# A nanobody against an HPt domain from Gemmobacter

A histidine stands out on the surface we are going to look at, sitting on a helix beside a lysine and a glycine. It belongs to our target, an HPt domain-containing protein from Gemmobacter, and the binder facing it was a nanobody.

Here is the target: MQFNTLPPEALAPIRDRFLVALRDRESRVQHAVATASTGEPAVLLDDIHKIRGVAPMLGMARLGALAADAEDRLEAWLNASFAPPRMPDDLQSCLRALHHAMREALD

And here is the starting nanobody: EVQLVESGGGLVQAGGSLRLFCAASGFTVRNSNMAWLRQAPGKRREWVALITSEGFITYADSVKDRFTISRDNAKNTVSLQMNSLKPEDTAIYFCARIPTATDALWGQGTQVTVSS

A model of the two together, with the target as the first chain:
Amino acid sequence: MQFNTLPPEALAPIRDRFLVALRDRESRVQHAVATASTGEPAVLLDDIHKIRGVAPMLGMARLGALAADAEDRLEAWLNASFAPPRMPDDLQSCLRALHHAMREALD
Amino acid sequence: EVQLVESGGGLVQAGGSLRLFCAASGFTVRNSNMAWLRQAPGKRREWVALITSEGFITYADSVKDRFTISRDNAKNTVSLQMNSLKPEDTAIYFCARIPTATDALWGQGTQVTVSS
């Protein structure tokens, strides 16, 4: 018999702290969506990166996938040598989807 | 491509210490959820310690305050310092990457034997 998952007692404290942090991160992602801007890009990237890393382990696969897509697109935009002056439409759409999933996880 | 190699196991007397190492390749441990699990003879594999990609650490009750998980980003390794070892800690210890709730990748394991 083989365990390919962590037991509930390992996950529960991680889930609790993830959701506390997610509430704070949701505010920053909401602001980015509303303004079509990153604010402090390093902070926003860190928020999204941390969602990407932990959400799948907690069984929040869709949230993790949306965070991964948002991180990749945000990094691509910020690292472009000719960086466009405004946030691309596809990045805006991706952040809106991420934000919606964050709201659902917080409900 | 993704590989985990455990080392540092061996024979130690009760009350002694060992440090296990897990060398990772194909990904960065800094940004991964990493765990140690163990399997004693005739028993199911059990979780021992976890460090999340955010750096949050949790331990199984049976090892809390005796074992310490840590990461070395420069060497891309995870380690497990095991102090105050008991015979019931005898097991094969596995390092694991935990990408999803239902999926884990782990190495071949390293044997730890604690004699009384």
């Amino acid at each position: 018999m083989q365990f390919n998952t962590l037991p509930p007692e390992a996950l529960a404290p991680i889930r609790d702290r993830f959701l506390v942090a997610l509430r704070d991160r949701e505010s920053r992602v909401q602001h980015a969506v509303a303004t079509a801007s990153t604010g402090e890009p390093a902070v926003l990237l860190d928020d999204i990166h941390k969602i990407r890393g932990v959400a799948p382990m907690l069984g929040m696969a869709r949230l993790g996938a949306l965070a991964a897509d948002a991180e990749d697109r945000l990094e691509a935009w910020l690292n472009a040598s000719f960086a466009p002056p405004r946030m691309p439409d596809d990045l805006q759409s991706c952040l809106r989807a991420l934000h919606h999933a964050m709201r659902e996880a917080l409900d | 491509e993704v590989q985990l190699v455990e080392s540092g196991g061996g024979l130690v007397q009760a009350g002694g210490s060992l440090r296990l190492f897990c060398a990772a390749s194909g990904f960065t441990v800094r940004n991964s959820n990493m765990a140690w699990l163990r399997q004693a003879p005739g028993k199911r594999r059990e979780w021992v310690a976890l460090i999340t990609s955010e750096g949050f650490i949790t331990y199984a009750d049976s090892v809390k305050d005796r074992f310490t998980i840590s990461r070395d980003n420069a060497k891309n390794t995870v380690s497990l310092q095991m102090n105050s070892l008991k015979p019931e800690d005898t097991a094969i210890y596995f390092c694991a990457r935990i990408p999803t709730a239902t999926d884990a990748l782990w190495g071949q394991g390293t044997q730890v034997t604690v004699s009384s």

Every structure and every change in binding here was computed, and none was measured in the lab. Residues are numbered sequentially along each chain, without an antibody numbering scheme. Each round made replacements in the best design so far.

## The CDR3 loop

We begin with A101T, whose predicted binding trailed that of the starting design. The binder's A101 had formed a backbone-to-backbone hydrogen bond with the target's P56, and with threonine the model could not place the nanobody reliably. A branched side chain may be awkward where two backbones come so close.

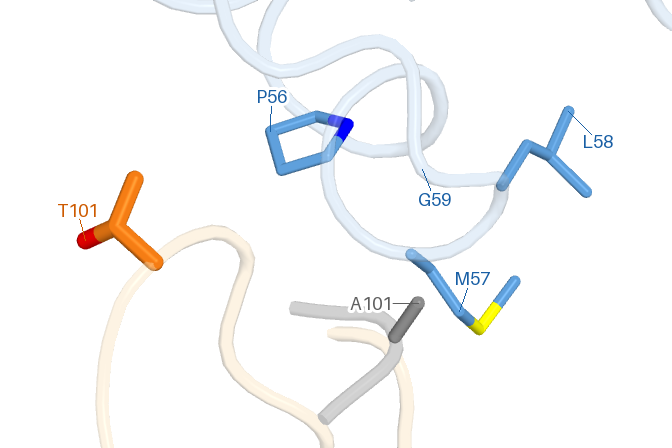
A101T, laid onto the earlier pose near P56, M57, L58 and G59, with the old side chain gray, the new one orange and target residues blue. Throughout, dashed lines are the polar contacts of just the one model drawn; the text goes by what most predictions agree on, which may be fewer bonds.

Next door, the T100V variant's modelled binding underperformed the starting design. Threonine had rested against the target's P56, while valine left the pose uncertain. The two have nearly the same shape, so I suspect the hydroxyl mattered, perhaps in shaping the loop.

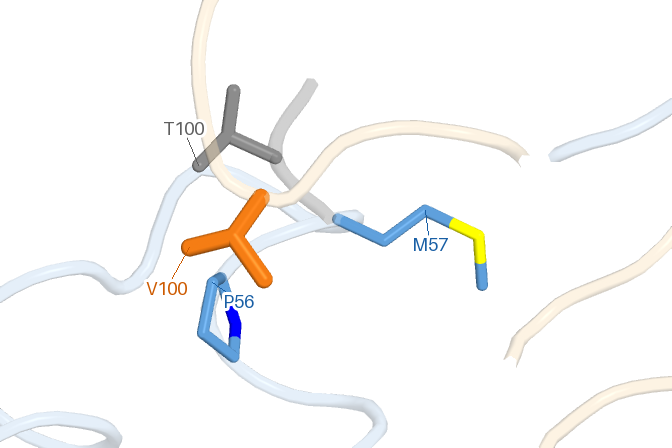
T100V beside the target's P56 and M57.

Given I98K/D103T, the variant was expected to fall far short of the starting design. The binder's I98 had nestled against the target's L6 and M57, while D103 only grazed N4. No dependable pose emerged. Putting a charge between greasy side chains is probably costly, although this pair cannot separate the two effects.

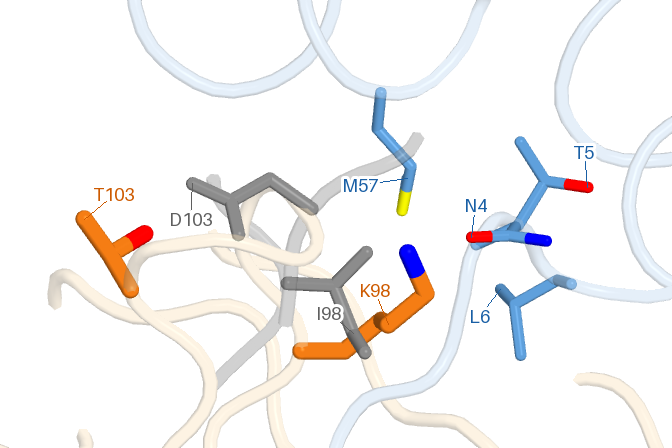
I98K/D103T among the target's N4, T5, L6 and M57.

## Around the target's G53 and the neighboring loops

With N33R/T58V introduced, predicted affinity fell sharply. In CDR1, N33 had hydrogen-bonded to the backbone of the target's G53 and touched M57; in CDR2, T58 had leaned on I14. The variant had no settled pose. Arginine may be too long to stand in for asparagine, but valine could share the blame.

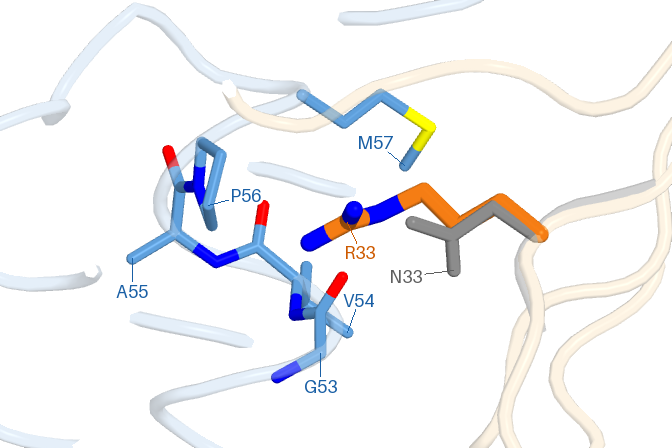
N33R, laid onto the earlier pose by the target's G53 through M57.

Within CDR2, S53R greatly decreased the computed affinity. Serine had just brushed the target's G53 and V54, and arginine left the model unsure of the complex. Glycine lets a partner approach closely, so there may be little room, and the target's K50 could repel another positive charge.

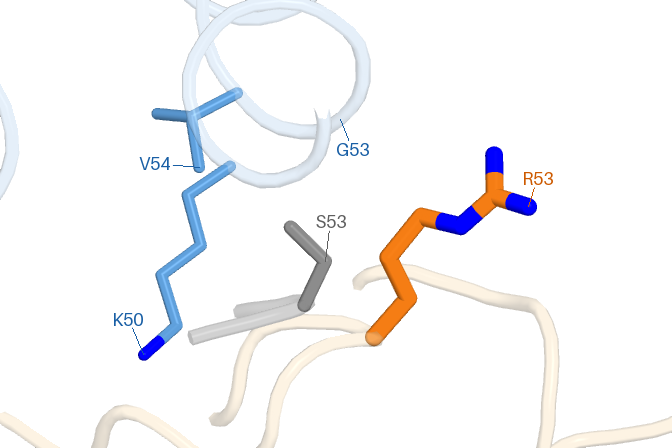
S53R facing the target's K50, G53 and V54.

Back in CDR3, for T102H, the predicted verdict on binding was unfavorable. Threonine had lain against the target's T5, whereas histidine gave no trustworthy pose. Perhaps the ring was too bulky beside that loop.

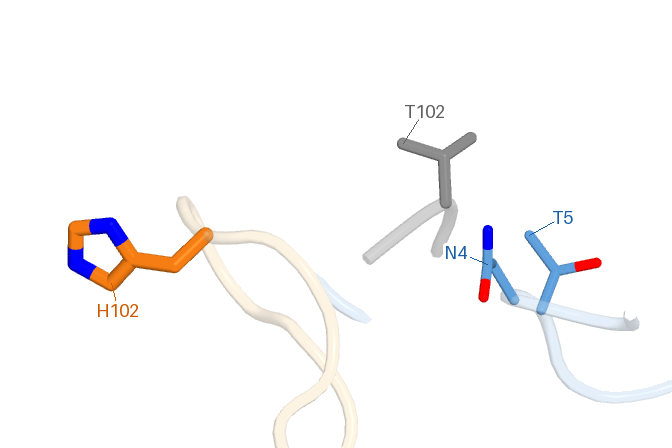
T102H, laid onto the earlier pose near the target's N4 and T5.

Predicted binding by the T100K variant also trailed the starting design. In place of threonine's contact with the target's P56, we again got an unresolved complex. A long, charged chain presumably could not do the compact threonine's job.

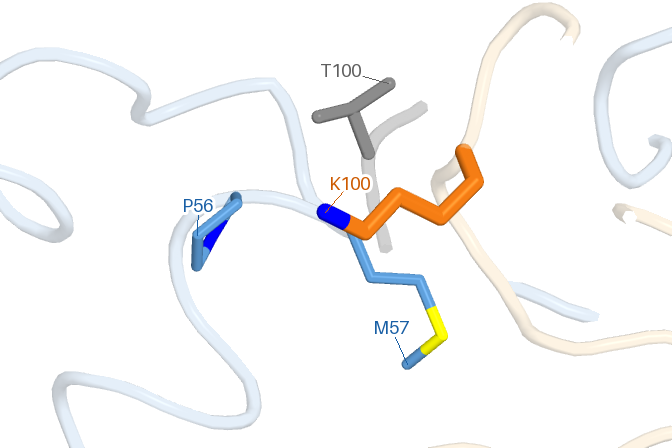
T100K, laid onto the earlier pose beside the target's P56 and M57.

## CDR2 and the target's histidine

The F56K variant's modelled binding underperformed the starting design by a wide margin. The binder's phenylalanine had covered the target's P13, I14 and R17, and lysine yielded no credible pose. It likely gave up a broad nonpolar surface while bringing positive charge toward an arginine.

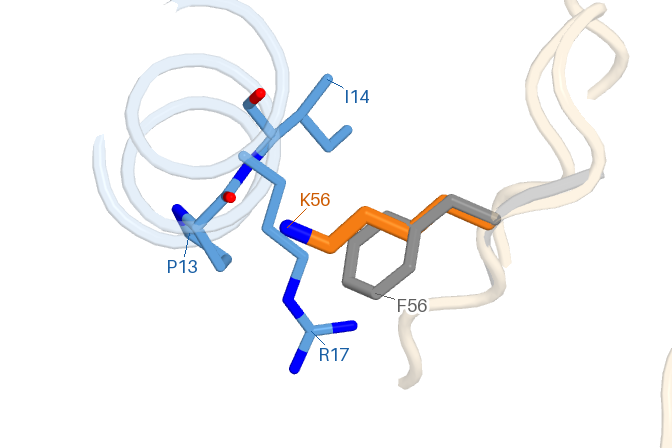
F56K, laid onto the earlier pose over the target's P13, I14 and R17.

Given S53T, the variant was expected to roughly equal the starting design, which we kept. Like serine, threonine only skimmed the target's G53 and V54. Apparently this spot could take an extra methyl group, though not an arginine.

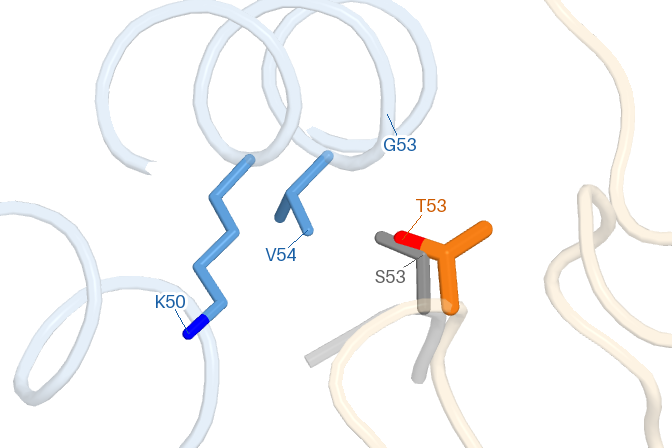
S53T next to the target's K50, G53 and V54.

With N31D introduced, predicted affinity rose substantially, and this became the best design so far. That brings us to our histidine: both asparagine and aspartate in CDR1 hydrogen-bonded to the target's H49. The partner stayed the same, so the likely explanation is charge. A carboxylate is a stronger acceptor, especially if the histidine is protonated.

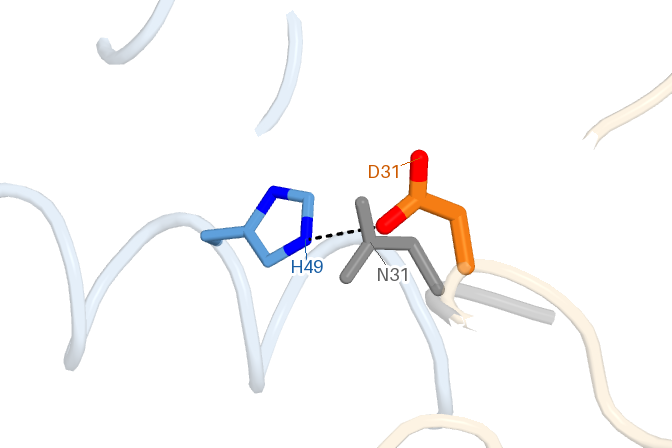
N31D opposite the target's H49.

## The helix around the target's I14, and CDR3

In the binder now carrying D31, T58N/D103S increased the computed affinity, and both replacements were carried forward. T58 had been touching the target's P13 and I14; asparagine instead hydrogen-bonded to the backbone of E9 and A10. Position 103 made no lasting contact either way, and the binder's E54 lost touch with the target's V54. The new hydrogen bonding is a tempting explanation, but neither replacement was tested alone.

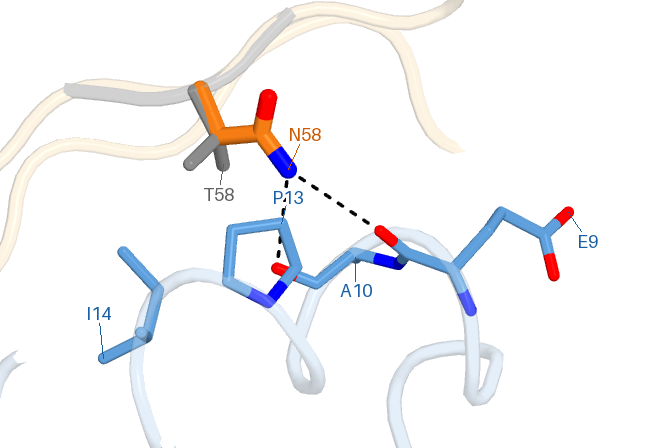
T58N along the target's E9, A10, P13 and I14.

Looking at D31I/F56L, the predicted verdict was unfavorable against that design. Isoleucine still touched the target's H49 but could not hydrogen-bond to it. Leucine kept phenylalanine's partners, I14 and R17, and the binder's E54 regained contact with V54. Losing the carboxylate fits what we saw earlier, though losing the aromatic ring may also have hurt.

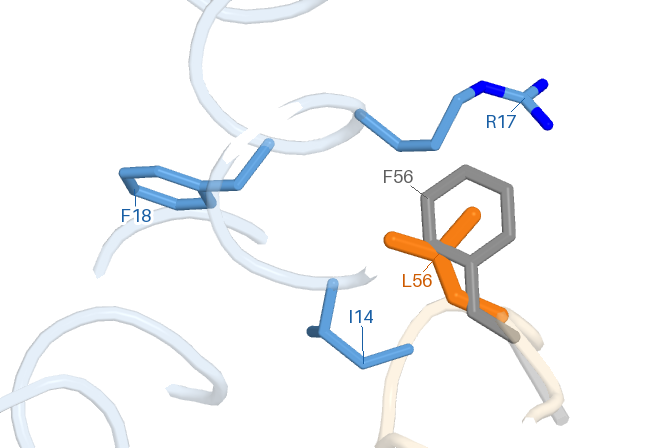
F56L over the target's I14, R17 and F18.

Modelled binding by the T100I variant trailed far behind the best design so far. Threonine had met the target's P56, but isoleucine found no stable partner. The backbone hydrogen bond from the binder's A101 to P56 disappeared, as did the contact between framework W47 and the target's E9, although E54 picked up V54. Together with valine and lysine, this suggests that threonine's small, polar side chain helped hold CDR3 in place.

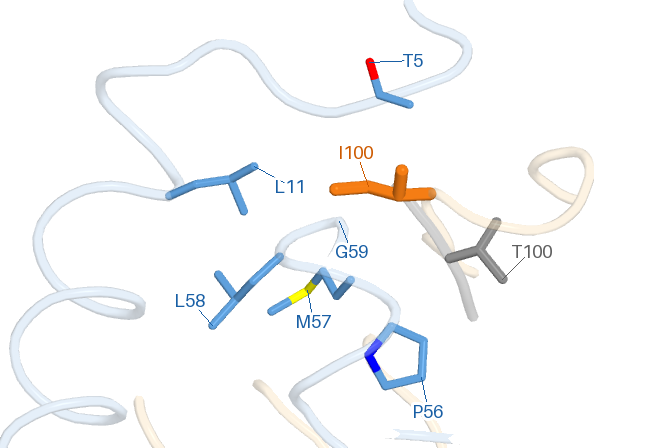
T100I amid the target's T5, L11 and P56 through G59.

The N58S variant's predicted binding paralleled the best design so far, so asparagine stayed. Serine retained hydrogen bonding to the backbone of the target's A10, gave up E9 and touched I14. Elsewhere, the binder's A101 gained a backbone hydrogen bond to T5. These trades may have roughly cancelled.

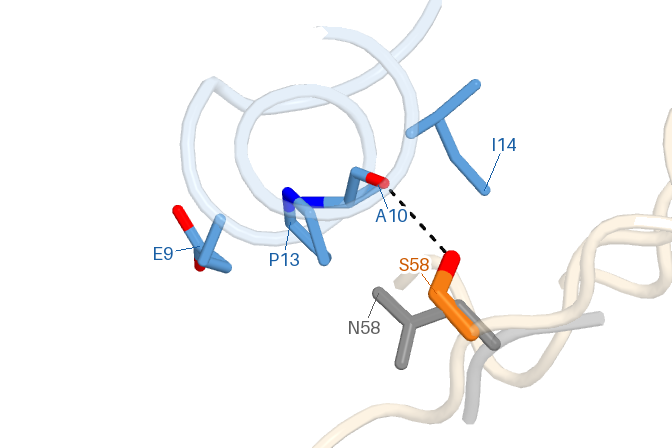
N58S along the target's E9, A10, P13 and I14.

Given N58A/A104G, the variant was expected to fall well short of the best design so far, and its pose was in doubt. Alanine cannot reproduce asparagine's hydrogen bonding to the backbone of the target's E9 and A10. The binder's A104 had no persistent contact, but glycine might have loosened CDR3, so either replacement could be responsible.

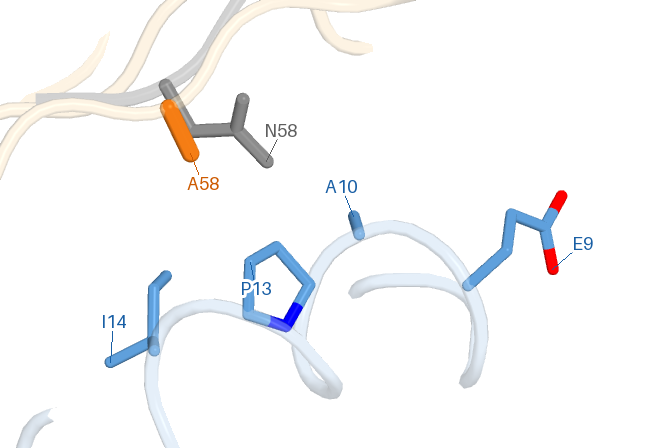
N58A by the target's E9, A10, P13 and I14.

With F56W introduced, predicted affinity rose, and the replacement was kept. Phenylalanine had reached the target's I14 and R17; tryptophan held those and extended to F18 and A21. The larger ring system probably covered more of the helix's nonpolar face.

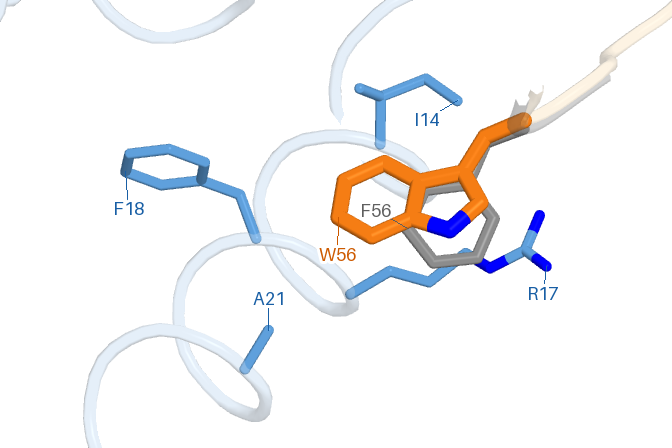
F56W across the target's I14, R17, F18 and A21.

## The whole interface

The best design overall carried N31D/F56W/T58N/D103S. It was predicted to bind far better than the start, with a confidently modelled interface.

Here is its sequence: EVQLVESGGGLVQAGGSLRLFCAASGFTVRDSNMAWLRQAPGKRREWVALITSEGWINYADSVKDRFTISRDNAKNTVSLQMNSLKPEDTAIYFCARIPTATSALWGQGTQVTVSS

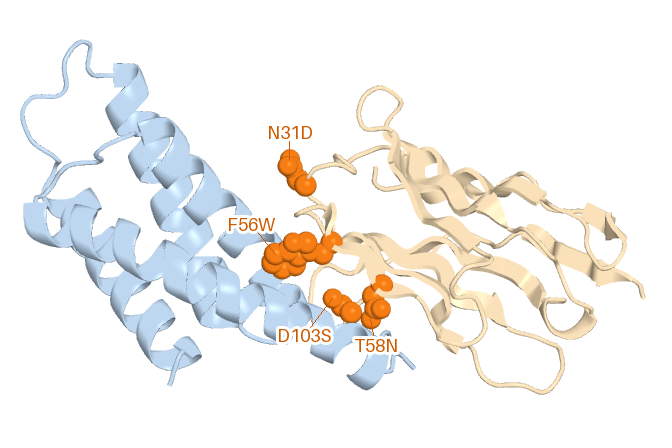
The final complex, with the target pale blue, the binder pale orange and side chains that differ from the start as orange spheres.

So what does this target want? The predictions favor aspartate at binder position 31, facing H49, and a large aromatic at 56, over the target's I14, R17, F18 and A21. At 58, they favor a small polar side chain, asparagine or serine, that can reach the helix backbone. Position 53 did equally well with serine or threonine. In CDR3, they favor keeping T100, A101 and T102 beside the target's P56 and T5, although T100's own contact was no longer evident in the final model.

Other binder residues held their places throughout the retained designs: N33 at the target's G53 backbone, hydrophobic L50 and I98 against L6 and M57, W47 over L6, P7 and A10, and E54 in a salt bridge with R25. None was tested on its own.

Finally, the predictions argue against hydrophobic substitutes for T100, extra bulk at 101 or 102, and added lysine or arginine. Every variant that introduced one of those positive side chains, at 33, 53, 56, 98 or 100, was predicted to bind worse, though those at 33 and 98 came with a second replacement.